# Heavy and light chain mutations against a DUF4440 domain protein

## The target

The target is a DUF4440 domain-containing protein from Syntrophoarchaeum, and the sequence shown may be one domain of it. DUF stands for "domain of unknown function".

Target sequence: MGLSARETLERHAKAAIEGDMDTVLKDLTPEIAENIGPVAEALAKIKPTSFEIMEEVKEGDRYIFKYRYIGSEGDLKLKTTWELQGDQWKVVAAEPL

## The site

The binder is an antibody Fv, with one heavy and one light variable domain. Residues are numbered sequentially along each chain as shown, not by an antibody numbering scheme.

Starting design: VH: EVQLVQSGAEVKKPGESLRISCKGSGYSITTDFVEWVRQMPGKGLEWMGDIIPLTDVITYSPSFQGHVTISADKSISTAYLQWSSLKASDTAMYYCARKRYSREGFSIYWGQGTLVTVSS VL: DIVMTQTPLSLPVTPGEPASISCKSSQSLLSIWLGDDLLTWYLQKPGQSPQLLIYWASNRASGVPDRFSGSGSGTDFTLKISRVEAEDVGVYYCQNSNNLPYTFGQGTKLEIK

Folding the sequences together gives this model.
């Protein structure tokens, strides 16, 4: 019925590339959103133009993605864990690679 | 107490190599930007480049591209600035600076500076 | 390279009086990812390393007295000191932190006259 975890990640990454940070924040749990500052600064620095999913793993009812933002001024690699909360996938863990 | 401690002053001759360091103490900061800034005697601040451990990306100002090497060793919280062949015009004070984002706001910590003198 | 232009370059001030420093960039400093203008102000006191005053155009750094304020957007920015104190002497720099290379302004030397 709703988006898959992978489709949600793709929408999330596209929003980040476009600077639609309201959409980006809505995909985060409050805990992750409170700690997004360093990642947001890295995005602002690299000025992303595309992204690439490097790995997708399902662990129980969670999805773990390794992916990177590719920008004119750099690259940012992330590992995020997604969990379905209600009818929306949310990032419940995030760390740099 | 968080501090950035730079290596000591250097007196070198043209053509010699040199690596200076910038070590964080107090806490390890593997996700922070580390920037290098040059200040020639009596002049303003010049951004040389940075390294972002989060992205493993090194960026240089075009004025310094190919003239210096920026690197880091995260295991000891240390960033480096290196010349393979110094010029007299490299005589300057070199600062490292480190950006830290926290819930309390944004902070930038500066090292004490490393004076490099290059003369024949 | 993005050009950062500060005015004035020299600013003699009587203690207790206000001071104002302009910084203009040749390009917009607005970050769509951070939703803010990435303009940073520093003070370098005589014989010292630079220290952060204002980040992202208008946010006062921790420990910085409230007599310091930053304003502006896009390409035009201002640092104000409501009442100058003797400890405020030094060189003030603006820095573009949005567009590579992250150039500094030329500096404004504030002196007590």

Most of the site is helical: target A16, I17, E18 and M21 on one stretch, then N35 and the run from G37 to K45. Loop residues G19, K47, P48 and E73 and strand residues L76 and P96 complete it. The surface mixes small nonpolar residues with charged ones, notably E41 and K45.

In the starting design, heavy F33 packs against target K45, heavy D50 forms a salt bridge with K45, and heavy L54 rests on P96. Heavy Y101 covers G37, P38 and E41, while heavy R103 pairs with E34. On the light side, I32 sits on G19, L34 on A40, E41 and A44, and L100 on E73. The light W33 side chain hydrogen-bonds to the backbone of A16 and packs against L43, A44, K47 and P48, and the backbone of light N98 hydrogen-bonds to K47.

Nothing here is measured: the interfaces are generated by a model, and the effects on binding are predictions from scoring them.

## 1. Heavy L54→I and light W33→F

This mutant changes two contact residues. Heavy L54, in CDR-H2, packs against target P96. Light W33, in CDR-L1, holds the A16 backbone and covers L43, A44, K47 and P48.

The mutant is a far poorer predicted binder than the starting design, which stays the best design so far. The model gives no placement reliable enough to read new contacts from. Phenylalanine cannot make tryptophan's side-chain hydrogen bond, which may contribute, but the two mutations are not separated.

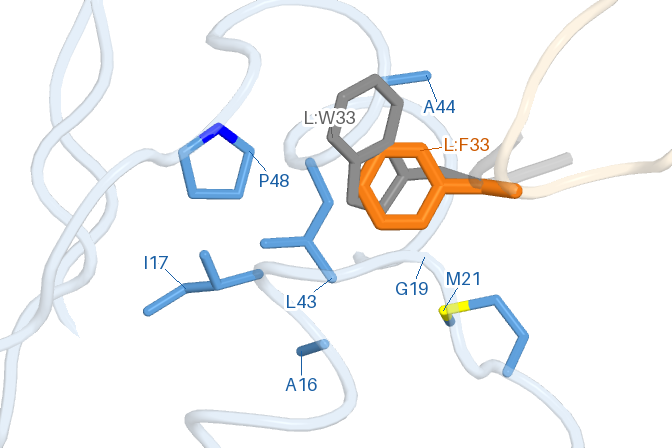
Light W33→F laid onto the earlier design's pose, with the old side chain in gray, the new one in orange, and target residues A16, I17, G19, M21, L43, A44 and P48 in blue. Here and below, any dashes link polar atoms that lie close in one sampled model; a bond that most other predictions lack is treated as absent in the text.

## 2. Heavy F33→W

Heavy F33 is in CDR-H1 and packs against target K45. The mutation replaces one aromatic side chain with a larger one.

Predicted affinity is much lower, and the mutation is not kept. Again the model settles on no trustworthy pose, so there are no new contacts to compare. The extra bulk of tryptophan is a possible reason.

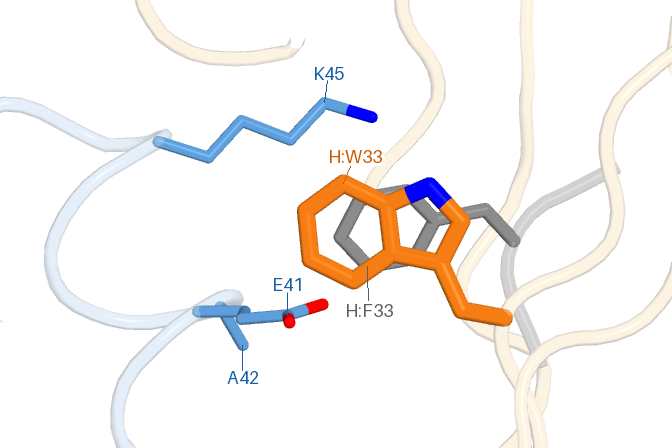
Heavy F33→W, shown with target residues E41, A42 and K45.

## 3. Heavy F33→I

The same CDR-H1 residue, still in contact with target K45, now becomes isoleucine: nonpolar like phenylalanine, but smaller and not aromatic.

This mutant ranks far higher than the starting design and becomes the best design so far. Heavy I33 packs against target P38 and E41 instead of K45. Nearby, heavy I52 gains contacts with E41 and A42, and heavy L54 reaches N35. A likely reason is that the smaller side chain lets the heavy chain sit more closely on this helix.

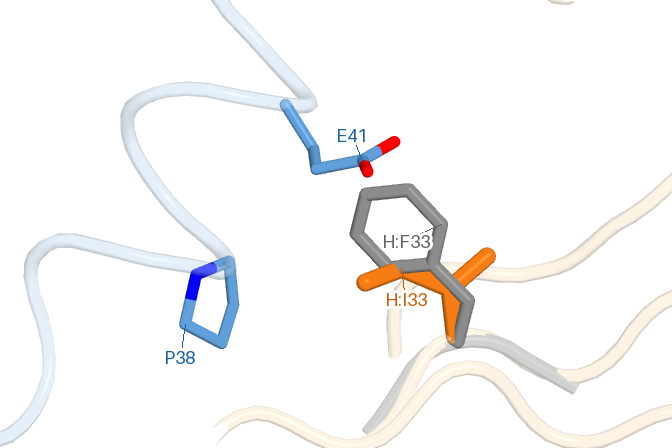
Heavy F33→I, with the old binder laid onto the new pose and target residues P38 and E41 drawn.

## 4. Heavy I33→Y and light L100→D

Heavy I33 packs against target P38 and E41. Light L100, in CDR-L3, now packs against K45. The first mutation brings back an aromatic ring, this time with a hydroxyl; the second swaps a nonpolar side chain for an acidic one.

There is a large predicted loss, so the best design so far is unchanged. The binder adopts a different pose, in which the heavy Y33 side chain hydrogen-bonds to the backbone of target A33, E34, I36 and G37 and also packs against E34, I36 and G37. Light D100 ends up close to E34, where two negative charges probably repel. How much each mutation contributes is unknown.

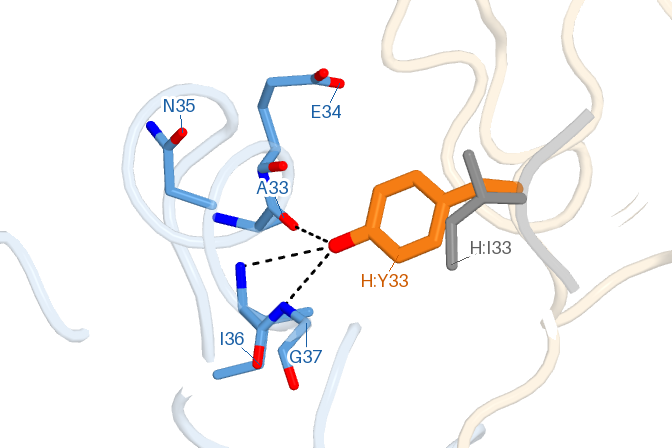
Heavy I33→Y, with the old binder laid onto the new pose and target residues A33, E34, N35, I36 and G37 drawn.

## 5. Heavy F106→L and light D37→A

Heavy F106, in CDR-H3, only grazes target E41. Light D37, in CDR-L1, has no steady contact with the target.

The pair is a poorer predicted binder than the best design so far and is dropped. Neither new residue touches the target steadily. Elsewhere, heavy V57 and T59 lose their packing on K45, and light N98 loses its hydrogen bond to K47. The contacts at the mutated positions do not explain these changes.

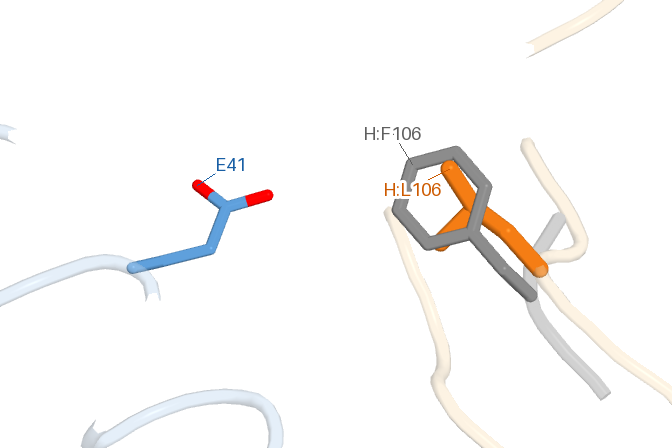
Heavy F106→L, shown with target residue E41.

## 6. Heavy I33→R and light L100→Q

The same two positions change again. Heavy I33, on target P38 and E41, becomes a long, positively charged arginine, and light L100, on K45, becomes polar glutamine.

Predicted affinity falls sharply, and neither mutation is carried forward. The pose is different here too: the heavy R33 side chain hydrogen-bonds to the backbone of target A33 and E34 and packs against E34, while light Q100 has only a marginal contact with E34. Both mutations give up nonpolar surface, a plausible shared cause, though their effects cannot be told apart.

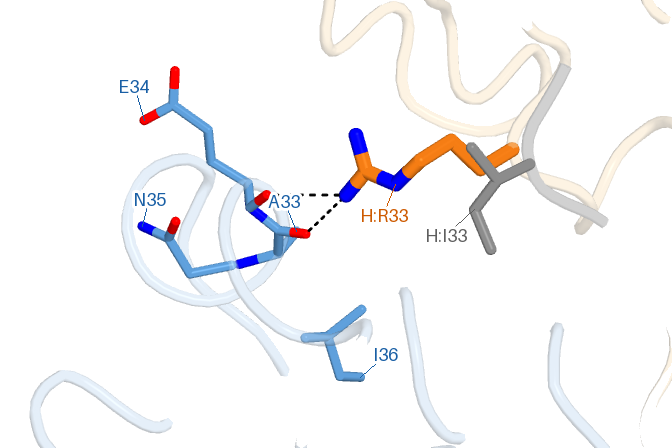
Heavy I33→R, with the old binder laid onto the new pose and target residues A33, E34, N35 and I36 drawn.

## 7. Heavy Y101→I

Heavy Y101, in CDR-H3, packs against target G37, P38 and E41 and hydrogen-bonds to E41. Isoleucine is nonpolar and has neither the ring nor the hydroxyl.

The mutant ranks far lower, leaving the best design so far in place. Heavy I101 keeps only faint contact with G37 and E41, and the pose shifts. Heavy L54 and T55 move onto P96, heavy I33 loses P38, and heavy D50 comes close to E41, a like charge. The loss of the hydrogen bond and aromatic surface is the likely reason.

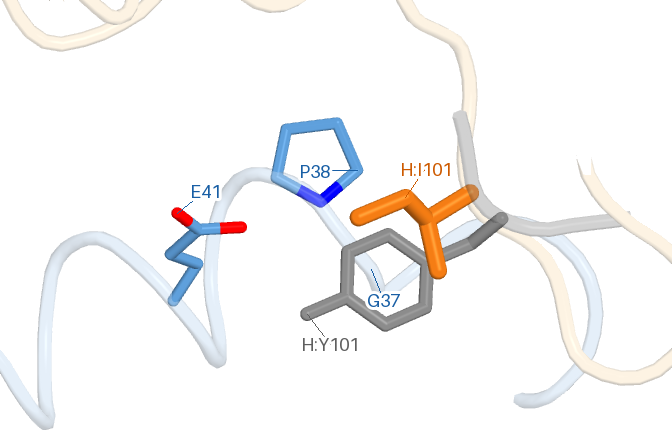
Heavy Y101→I, shown with target residues G37, P38 and E41.

## 8. Heavy F106→H

Heavy F106, at the edge of target E41, now becomes histidine, which keeps a ring but is more polar.

A large predicted loss follows, and phenylalanine stays. Heavy H106 makes no steady contact. Heavy L54 leaves N35 and P38 for P96, heavy D56 leaves P96, light W33 gains packing on A16, and heavy D50 again lies near E41. Added polarity may disfavor this position, but F106 touches so little of the target that the contacts do not settle the question.

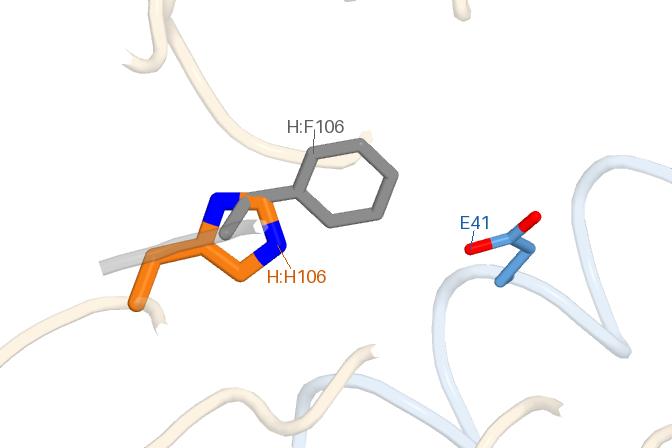
Heavy F106→H, shown with target residue E41.

## 9. Heavy Y101→W and light S31→Q

Heavy Y101 packs against target G37, P38 and E41 and hydrogen-bonds to E41. Light S31, in CDR-L1, is only just in reach of A44. The mutations put a larger aromatic at the first position and a longer polar side chain at the second.

Much lower predicted affinity rules this mutant out. Heavy W101 packs against G37 alone, and light Q31 has no steady contact. Light W33 also loses its packing on K47. Tryptophan keeps aromatic character but not the contacts with E41, which may matter; the share due to S31→Q is unknown.

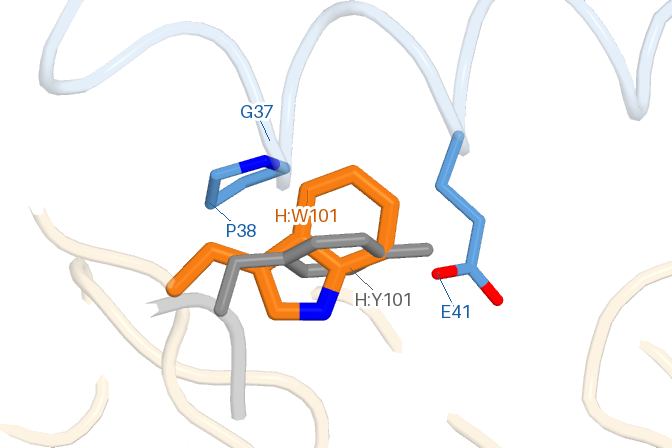
Heavy Y101→W, shown with target residues G37, P38 and E41.

## 10. Light W33→K

Light W33 hydrogen-bonds through its side chain to the backbone of target A16 and packs against L43, A44, K47 and P48. Lysine replaces this broad aromatic surface with a flexible, positively charged chain.

The result is a far poorer predicted binder, so tryptophan is retained. Light K33 has just a slight contact with G19. Across the interface, heavy I33 loses P38 and heavy L54 trades N35 and P38 for P96. Losing the aromatic surface is the likely reason, and placing a positive charge in a region that includes K47 may add to it.

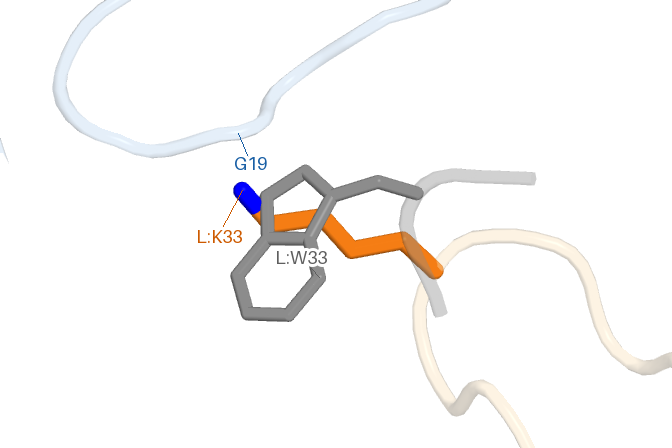
Light W33→K, with the old binder laid onto the new pose and target residue G19 drawn.

## 11. Light W33→K and light L34→H

This mutant combines the lysine at light 33 with a second CDR-L1 mutation. Light L34 packs against target A40, E41 and A44, and histidine is more polar.

Against the best design so far, the mutant ranks far lower and is set aside. Light K33 packs against G19, light H34 makes no steady contact, and the pose shifts. Since W33→K alone already gives a large predicted loss, this result does not show what L34→H does.

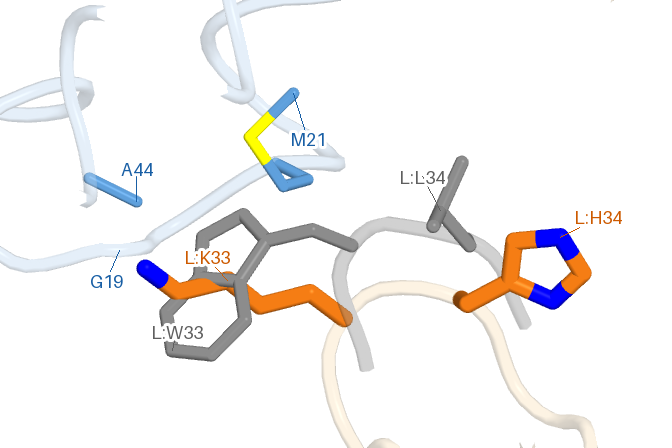
Light W33→K and light L34→H, with the old binder laid onto the new pose and target residues G19, M21 and A44 drawn.

## 12. Light S31→N

Light S31 lies at the margin of target A44. Asparagine is also polar and uncharged, but larger.

The predicted loss is large, and serine remains. Light N31 still makes only a marginal contact with A44. The visible changes are on the other chain: heavy L54 loses P38, heavy D56 loses P96 and heavy V57 loses K45. The contacts do not explain how so small a mutation does this.

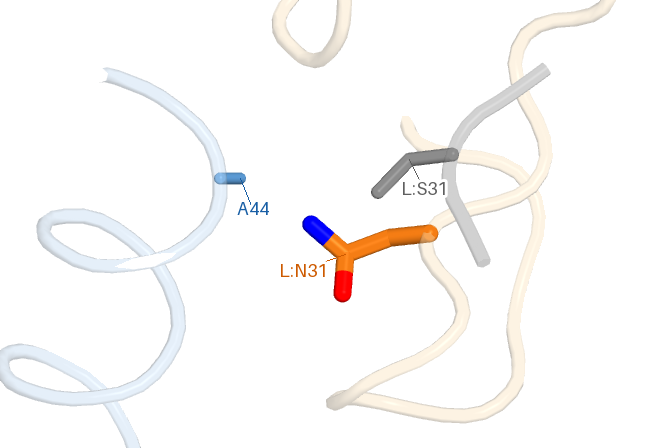
Light S31→N, shown with target residue A44.

## 13. Light W33→Y

Light W33, with its hold on the target A16 backbone and its packing on L43, A44, K47 and P48, becomes tyrosine, a smaller aromatic that can still hydrogen-bond.

The mutant ranks lower than the best design so far, which keeps its tryptophan. The light Y33 side chain hydrogen-bonds to the backbone of I17 and packs against G19, L43, A44 and P48, but not K47. Light N98 also loses its hydrogen bond to K47. The smaller ring probably covers the site less completely.

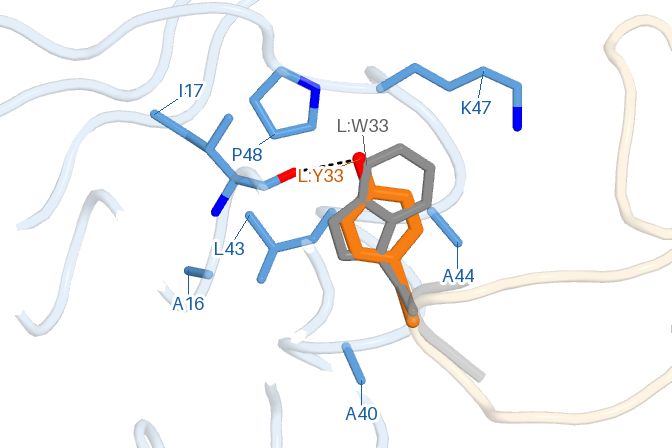
Light W33→Y, shown with target residues A16, I17, A40, L43, A44, K47 and P48.

## 14. Light L30→Y and light N59→D

Light L30, in CDR-L1, and light N59, in CDR-L2, both lack steady contact with the target. One mutation introduces an aromatic residue, the other a negative charge.

This mutant is a better predicted binder and becomes the best design so far, carrying both mutations along with heavy I33. Neither new residue touches the target steadily. Light Y102 gains packing on K45, while heavy V57 loses its K45 contact and heavy R103 its salt bridge with E34. These contacts do not explain the gain, and credit cannot be divided between the two mutations.

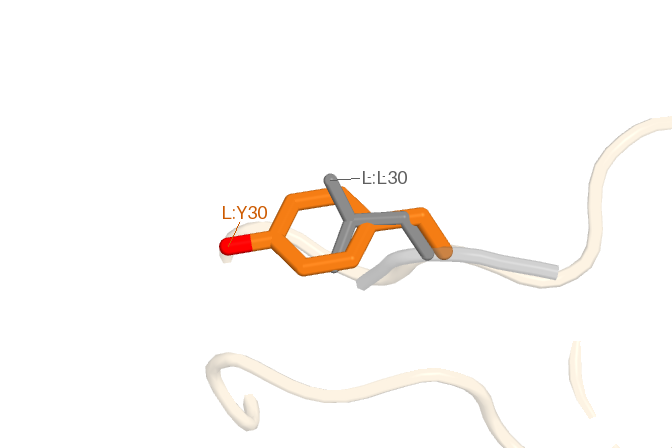
Light L30→Y, where no target residue is close enough to be drawn.

## 15. Heavy L54→F and heavy T59→F

Both mutations put phenylalanine in CDR-H2. Heavy L54 packs against target N35 and P38; heavy T59 packs against K45 and hydrogen-bonds to it.

Predicted affinity is lower, and the mutations are not adopted. Heavy F54 packs against V39 and A94, and heavy F59 against K45 and I46. Heavy I52 gives up P38 and E41 for K45, light Y102 gains a hydrogen bond to K45, and heavy D50 sits near E41. The added bulk may displace the loop, and phenylalanine cannot replace the threonine's hydrogen bond, but the two effects are not isolated.

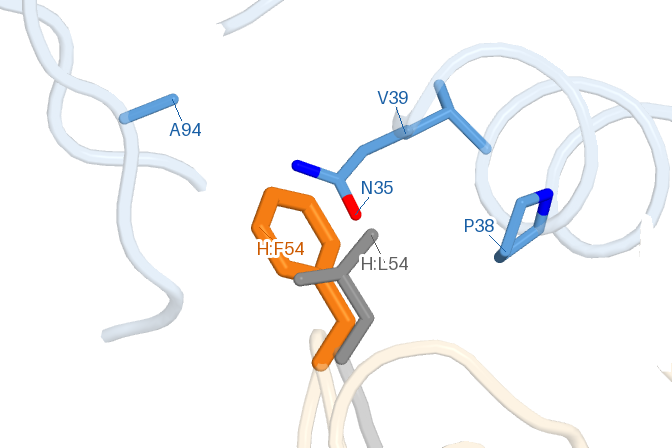
Heavy L54→F, shown with target residues N35, P38, V39 and A94.

## 16. Heavy V57→F and light I32→H

Heavy V57, in CDR-H2, lightly touches target K45 and L76. Light I32, in CDR-L1, packs against G19. The first mutation adds bulk; the second adds polarity.

The pair ranks far below the best design so far, which stands. Heavy F57 packs against K45 and I46, while light H32 makes only weak contacts with E18, G19 and M21. Heavy T55 loses A42, heavy T59 loses its packing on K45 and heavy Y101 loses its packing on E41. Excess bulk at one position, polarity at the other, or both could be responsible.

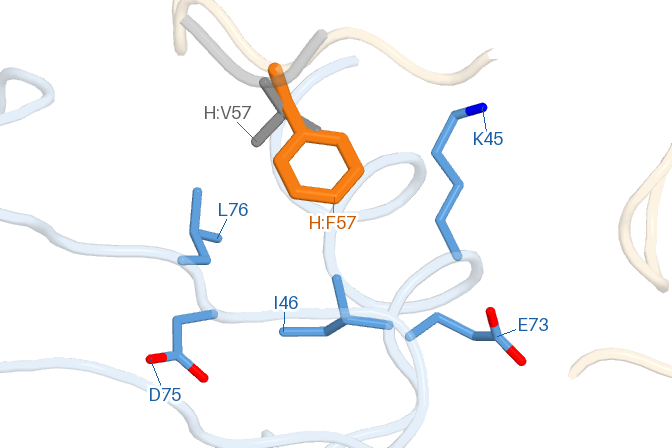
Heavy V57→F, shown with target residues K45, I46, E73, D75 and L76.

## The best design

The best design overall is the mutant from section 14. It differs from the starting design by heavy F33→I, light L30→Y and light N59→D, and it ranks far higher in predicted binding.

Final design: VH: EVQLVQSGAEVKKPGESLRISCKGSGYSITTDIVEWVRQMPGKGLEWMGDIIPLTDVITYSPSFQGHVTISADKSISTAYLQWSSLKASDTAMYYCARKRYSREGFSIYWGQGTLVTVSS VL: DIVMTQTPLSLPVTPGEPASISCKSSQSLYSIWLGDDLLTWYLQKPGQSPQLLIYWASDRASGVPDRFSGSGSGTDFTLKISRVEAEDVGVYYCQNSNNLPYTFGQGTKLEIK

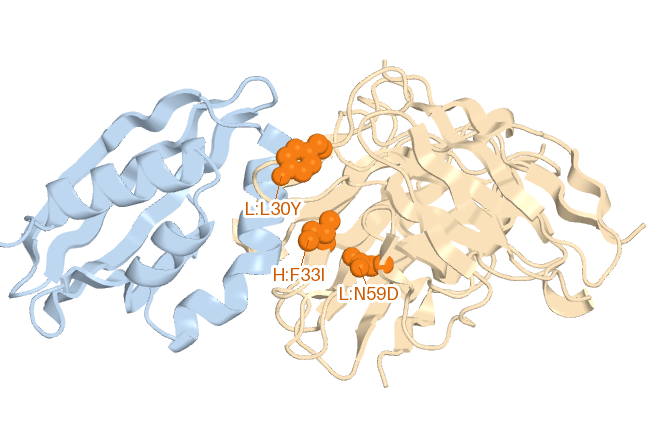
The whole final complex, with the target in pale blue, the binder in pale orange, and the side chains that differ from the start as orange spheres.

## What this target wants from a binder

The predictions favor a compact, nonpolar heavy chain surface over the target helix around P38 and E41. Heavy 33 is the clearest case: isoleucine ranks far above phenylalanine, which in turn ranks far above tryptophan. Tyrosine and arginine also fare badly there, though each was tried together with a change at light 100. Heavy I52 and L54 extend this surface.

Heavy 101 favors tyrosine, which combines aromatic packing with a hydrogen bond to target E41. Isoleucine is much poorer, and so is tryptophan, though the latter was tested alongside a light chain mutation. Charge also appears to matter: in the final model heavy D50 pairs with K45 and heavy K99 with E41. Neither residue was mutated, but heavy D50 lies near E41 in several poorer mutants, so a pose that brings those like charges together is best avoided.

On the light chain, position 33 favors tryptophan. Tyrosine loses less than lysine, and phenylalanine was tested only in a pair. Nonpolar residues at light 32, 34 and 100 suit their modelled surroundings, but the evidence against polar replacements always comes from combined mutations.

Finally, weak contact does not mean freedom to mutate. Light S31 and heavy F106 barely meet the target, yet changes there come with predicted losses, while the gain from light Y30 and D59 comes without direct contact. The predictions favor leaving the first two alone and testing the latter two separately.